Designing a minibinder against a MaoC family dehydratase

The target is a MaoC family dehydratase from Anaerovibrio.

Target sequence: MRELAKITARLKGGEYDGVMIIKTVWKREPESVENSFEPEIIKENKRMLVCRAFYNNESLTTTMLLHPADGAVVPQVSEMDTEEGDNRAVFNREDVLEFVAEVGDTNPIHQLEVPVVPGMLLLEYIKNHLPDNIKMLELSFRNAVMAGDRVEMQTEGGQVSLTGRKEFVTGKYYE

Starting binder: SEEAEELEAQIEALEKIIKEMSEDEPEIIEELREAGGGDEEAQDDIENFQNWKEFFKEQLEDAKEELEELQQ

Structure prediction before any mutation:
Amino acid sequence: MRELAKITARLKGGEYDGVMIIKTVWKREPESVENSFEPEIIKENKRMLVCRAFYNNESLTTTMLLHPADGAVVPQVSEMDTEEGDNRAVFNREDVLEFVAEVGDTNPIHQLEVPVVPGMLLLEYIKNHLPDNIKMLELSFRNAVMAGDRVEMQTEGGQVSLTGRKEFVTGKYYE
Amino acid sequence: SEEAEELEAQIEALEKIIKEMSEDEPEIIEELREAGGGDEEAQDDIENFQNWKEFFKEQLEDAKEELEELQQ
Repeated sequence: MRELAKITARLKGGEYDGVMIIKTVWKREPESVENSFEPEIIKENKRMLVCRAFYNNESLTTTMLLHPADGAVVPQVSEMDTEEGDNRAVFNREDVLEFVAEVGDTNPIHQLEVPVVPGMLLLEYIKNHLPDNIKMLELSFRNAVMAGDRVEMQTEGGQVSLTGRKEFVTGKYYE
Repeated sequence: SEEAEELEAQIEALEKIIKEMSEDEPEIIEELREAGGGDEEAQDDIENFQNWKEFFKEQLEDAKEELEELQQ
């Protein structure tokens, strides 16, 4: 997963700063495909970007919304009430910063004092908690996860969700 | 206050983001319908866009409240 995130992060320039991932589709490719150096842009306009990357016979298609503002600043004001107990914060600020530094994600919303957790980090987390033999994982990113948010993952009948103070991510997978 | 100036800048940026998302919403919805092939998948994508717009509105309200508290 992390290599696909690195490839996707190679989208050029600050014009992609402030993107919001709303959907990902991961697939295990049945036939050999060449690894991408950078993602293929499938659709792009001033509001939306769809791109796809290949690595090690896996593909990742990512649907992103673009803010129209040049270098848009995402606010730092958020509630950070994480309770110790059955489900502590899954992603603190350090986790976010380590991830984006490794993958080369320069989106400023991940650099804030209370950063937005990257969709690619959530995707990696979810996929790592699913069976190894899945062939497809589709995720819909419904609400922003902030660093320090308590999250709980559930799976049932080929469905997956990540929930807490809101419904953060929903998705489906098959083997 | 440096803190108040930072909040005022954040408020201005949020207002711009929300305004532009709202002005562009009909075009964004149409693009999501076209890409999704109709049905529930397009509806989910549209809801996710609307949830992101709502997220920025919530951040704006929080920033304004915090600024008010600093100025008391």

All structures and binding outcomes here were computed from modelled interfaces, not measured.

The first candidate was D24Y+W52F+D62F+A63Q. Binder Asp24 formed a salt bridge with the target's Arg47, Trp52 lay against the target's Met20 and Ala144, and Asp62 and Ala63 had no lasting contacts. This was a poorer predicted binder than the start. It could not be placed reliably on the target, so any harm from losing the charge pair or shrinking the aromatic ring is conjecture.

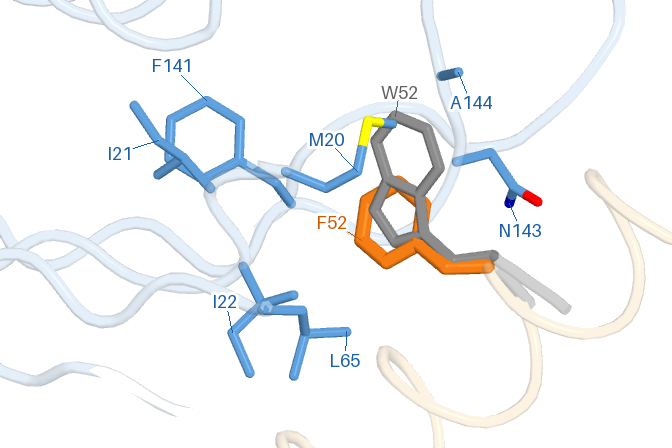
W52F near target Met20 and Ala144, with the old side chain gray, the new one orange and target residues blue. In every panel, a dashed line is a polar contact in that particular model; the text follows the consensus of the predictions, so the two can differ.

L32I+N48W changed binder Leu32, which touched target Met48, and Asn48, which hydrogen-bonded to target Ser140 and the Ile22 backbone while resting against Ile22 and Arg142. The calculation disfavored it, and the binding geometry was uncertain. A bulky indole probably could not reproduce the bonds of a small amide.

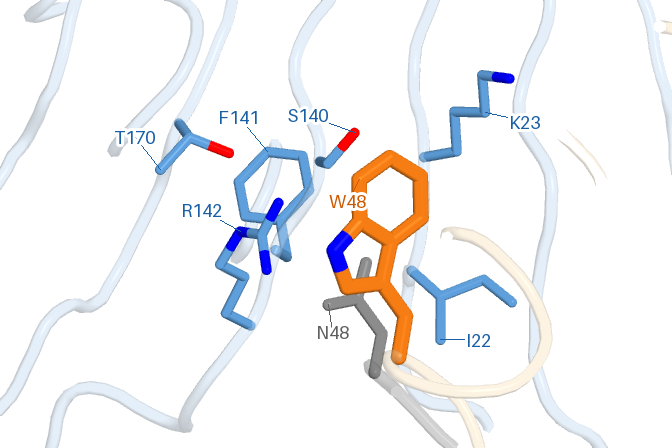
N48W with target Ile22, Ser140, Phe141 and Arg142.

D24W+E31I+N48M+N51Y replaced four polar binder residues. Besides Asp24 and Asn48, these were Glu31, which bonded to target Lys43 and Asn45, and Asn51, which hydrogen-bonded to the backbone of target Arg142. The result was a poorer predicted binder with no dependable placement. Giving up so much polar pairing at once was the likely problem.

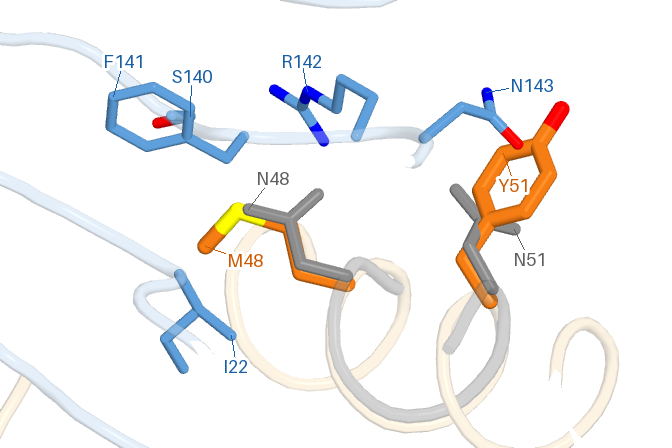
N48M and N51Y with target Ile22, Ser140, Arg142 and Asn143.

I28V+N48D trimmed binder Ile28, which leaned on target Arg47, and turned the Asn48 amide into an acid. It was disfavored, with no clear bound structure. Aspartate keeps asparagine's shape but cannot donate a side-chain hydrogen bond, which may have mattered beside the target's backbone.

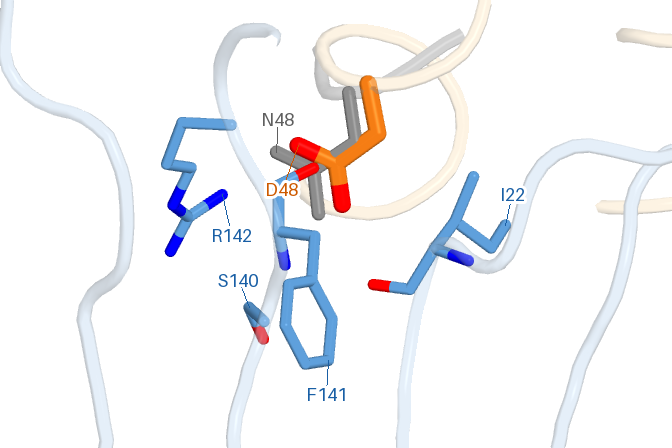
N48D with target Ile22, Ser140, Phe141 and Arg142.

In Q10A+D62A, binder Gln10 had only grazed target Gln76, and Asp62 had no regular partner. Predicted binding was about unchanged, so the start remained the running best. Ala10 still brushed Gln76 and Ala62 brushed target Glu79, while target Arg47 switched its salt bridge from binder Asp24 to Glu27. Neither original side chain seemed to contribute much.

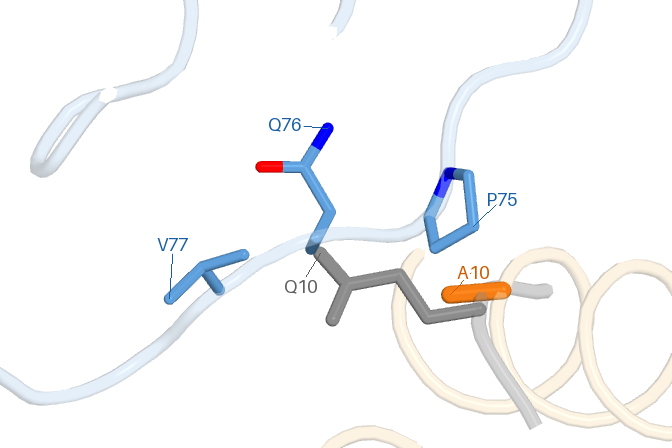
Q10A with target Pro75, Gln76 and Val77.

I28N+E31G+D44E+W52Q altered binder Ile28, Glu31 and Trp52, with their contacts to target Arg47, Lys43 and Met20, along with Asp44, which salt-bridged to target Arg142. The calculation disfavored the set and did not settle on a structure. Glycine tends to weaken helices, and glutamine offers much less nonpolar surface than tryptophan, so either could have contributed.

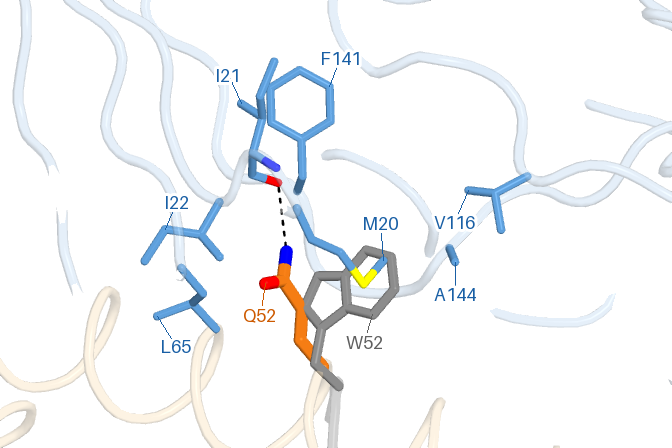
W52Q with target Met20, Ile22, Leu65 and Ala144.

E31D+D45M shortened the binder acid that reached target Lys43 and Asn45, and replaced binder Asp45, which sat against target Ile22. This was a far better predicted binder and became the running best. Asp31 kept the hydrogen bond to Asn45 and paired with target Arg47 instead of Lys43, while binder Asp24 lost its bridge to that arginine. Met45 lay against target Ile22 and Lys23, and binder Leu32 also reached Ile22. Covering an isoleucine with methionine rather than a charged group plausibly helped, though neither substitution was tested alone.

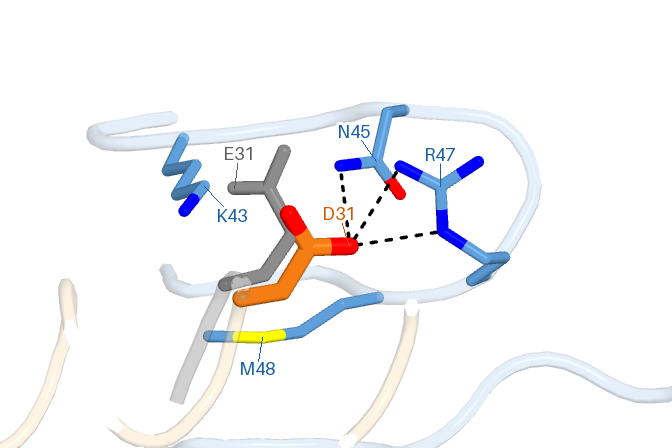
E31D with target Lys43, Asn45, Arg47 and Met48.

On that background, F49E+F55M replaced binder Phe49, which touched target Leu65, and Phe55, which covered target Val116, Ala144 and Met146. It was strongly disfavored, and no trustworthy complex emerged. A charge beside leucine and the loss of a broad ring over a nonpolar patch were both plausible causes.

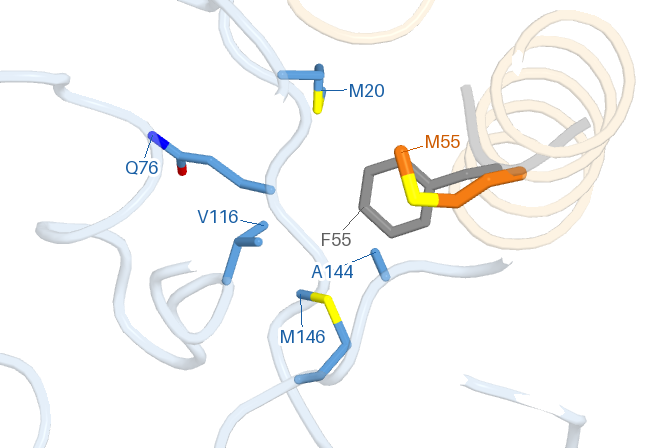
F55M with target Val116, Ala144 and Met146.

N48L+F49L changed the binder's contact with target Leu65 together with Asn48, whose hydrogen bonds in the running best reached target Ser140, Arg142 and the backbones of Ile22 and Phe141. This was a much poorer predicted binder. Leu49 still touched Leu65, but Leu48 merely rested on Arg142, and several contacts gained with E31D+D45M disappeared. Since leucine is close to asparagine in size, the missing hydrogen bonds were the likeliest explanation.

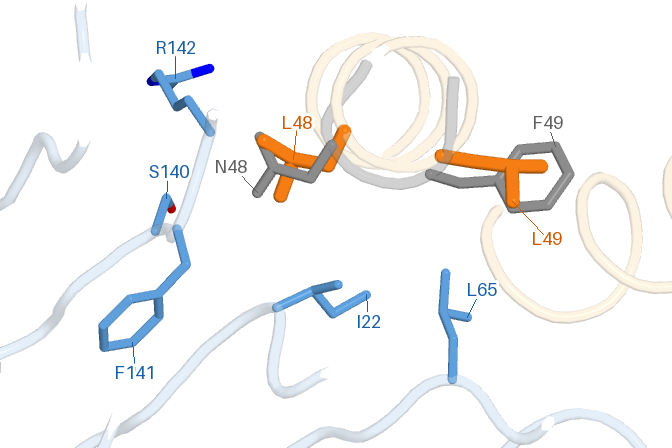
N48L and F49L with target Ile22, Leu65, Ser140 and Arg142.

Q10M+I17S+N48T+F56M involved Asn48 again, plus binder Gln10, Ile17 and Phe56, which in the running best touched target Pro75, His67 and Met20, respectively. The calculation disfavored it. Met10 moved to target Ala72 and Val74, Ser17 bonded to the backbone of target Pro68, and Met56 touched target Ala69. Thr48 stayed against target Ile22 and Arg142 without hydrogen-bonding, and binder Phe55 lost target Val116. The new contacts apparently did not repay the losses.

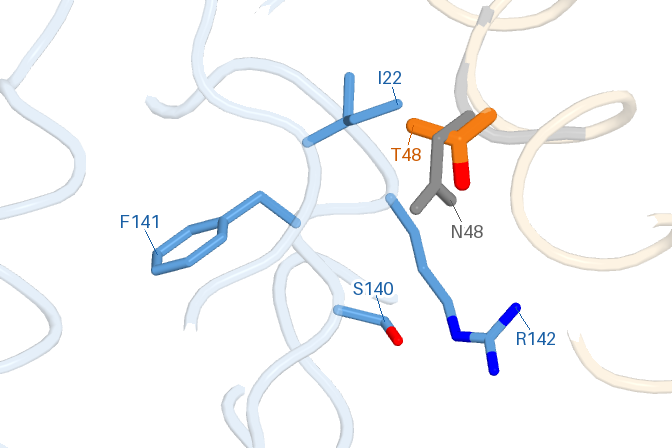
N48T with target Ile22, Ser140, Phe141 and Arg142.

I28V+D44R shortened binder Ile28 beside target Arg47 and reversed the charge of Asp44, a partner of target Arg142. It came out as a poorer predicted binder. Val28 kept its contact, while Arg44 made a backbone hydrogen bond with Arg142 in place of the salt bridge. Bringing two positive side chains together may have been costly.

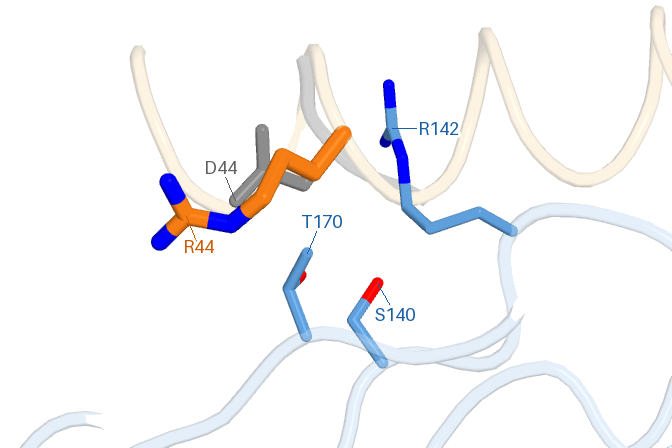
D44R with target Ser140, Arg142 and Thr170.

Next came Q10W+L32I+N51Y+E66R. Binder Gln10 touched target Pro75, Leu32 touched target Ile22 and Met48, Asn51 bonded to the backbone of target Arg142, and Glu66 had no consistent contact. The candidate was heavily disfavored, and its placement was unreliable. L32I and N51Y had each appeared in an earlier disfavored set, making both suspects without isolating either.

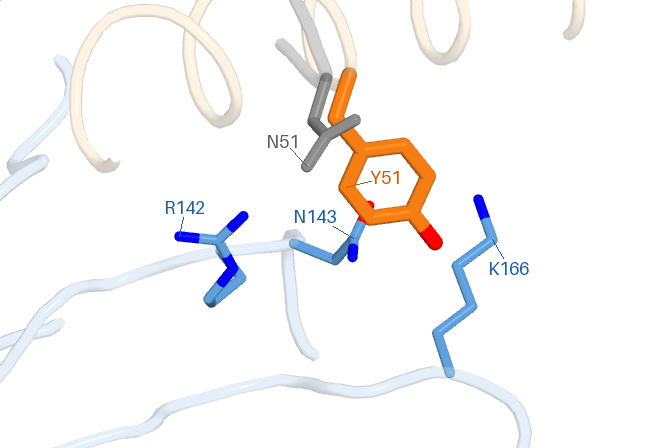
N51Y, overlaid on the earlier design's pose, with target Arg142, Asn143 and Lys166.

Q10I+F56V put branched side chains where binder Gln10 met target Pro75 and Phe56 met target Met20. The outcome was a poorer predicted binder. Ile10 kept Pro75 and binder Leu14 joined it, but Val56 no longer held any contact, and binder Phe55 lost target Val116. Valine was probably too short to stand in for the ring.

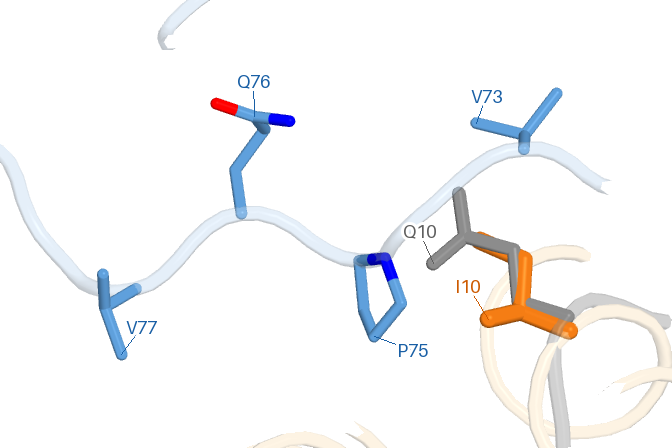
Q10I with target Val73, Pro75, Gln76 and Val77.

F55L+A63L changed the binder ring over target Val116, Ala144 and Met146, and enlarged Ala63, which had no stable contact. The calculation disfavored it by a wide margin, leaving the bound structure in doubt. Together with the F55M candidate, this suggested that hydrophobicity alone was not enough at position 55.

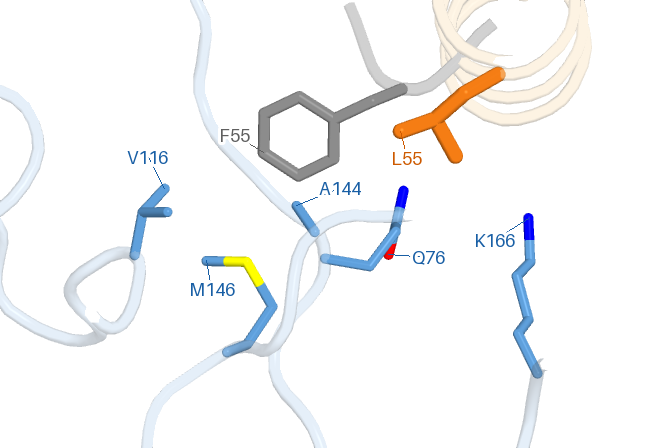
F55L with target Val116, Ala144, Met146 and Lys166.

E20S+I28T introduced small hydroxyl-bearing residues where binder Glu20 lay on target Pro68 and Ile28 on target Arg47. It was a better predicted binder and became the running best. Ser20 kept the proline contact, Thr28 only skimmed target Arg47 and Leu65, and binder Leu32 shifted from target Ile22 to Leu65. These small changes did not clearly explain the gain.

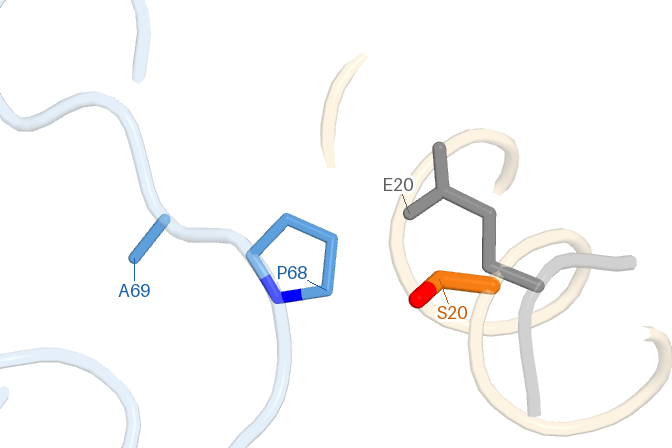
E20S with target Pro68 and Ala69.

E41D+D44E+D62A+E66M was built on that design. Binder Glu41 paired with target Lys23 but lay near the like-charged Glu138, Asp44 bridged to target Arg142, and Asp62 and Glu66 had no steady partners. The calculation favored it, and it was kept. Asp41 retained both the salt bridge and the acidic neighbor, Glu44 made a backbone hydrogen bond with Arg142 rather than a salt bridge, and Ala62 and Met66 stayed clear. Binder Asn48 regained its packing and hydrogen bond with Arg142, which may have helped, though no single substitution could be credited.

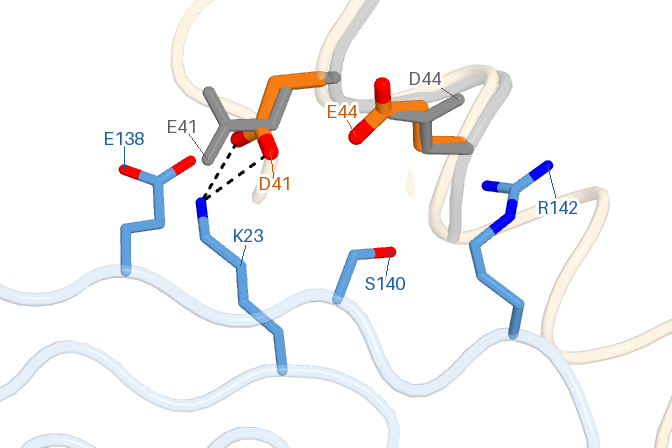
E41D and D44E with target Lys23, Glu138, Ser140 and Arg142.

The best design overall therefore carried E20S+I28T+E31D+E41D+D44E+D45M+D62A+E66M. It was a far better predicted binder than the start, with a confidently modelled interface.

Final binder: SEEAEELEAQIEALEKIIKSMSEDEPETIEDLREAGGGDEDAQEMIENFQNWKEFFKEQLEAAKEMLEELQQ

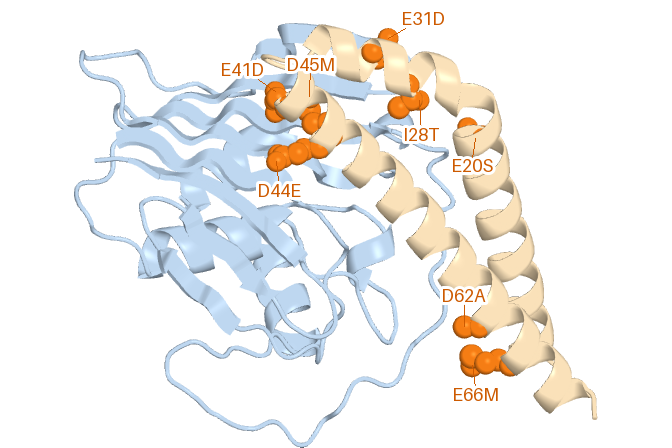
The final complex, with the target pale blue, the binder pale orange and side chains that differ from the start as orange spheres.

For this target, the predictions favor a polar anchor beside a hydrophobic face. The anchor is binder Asn48, whose amide bonds to the target around Ile22 and Ser140 to Arg142, supported by Asn51 at the Arg142 backbone. Every candidate that replaced either was disfavored, although always with other substitutions present. The hydrophobic face favors aromatics: binder Phe49 on target Leu65, Trp52 and Phe56 on target Met20, and Phe55 over target Val116, Ala144 and Met146. Binder Met45 and Leu32 extend it across target Ile22 and Met48.

Around the edge, the predictions favor binder acids facing target bases: Asp31 with Arg47, Asp41 with Lys23, Glu47 with Arg142 and Glu58 with Lys166, though the last two went untested. Small polar residues suit binder positions 20 and 28, and alanine is tolerated at 62. The changes to avoid, by these predictions, are replacing the two asparagines, trading the aromatic rings for smaller or polar side chains, and putting a positive charge at binder position 44 beside target Arg142.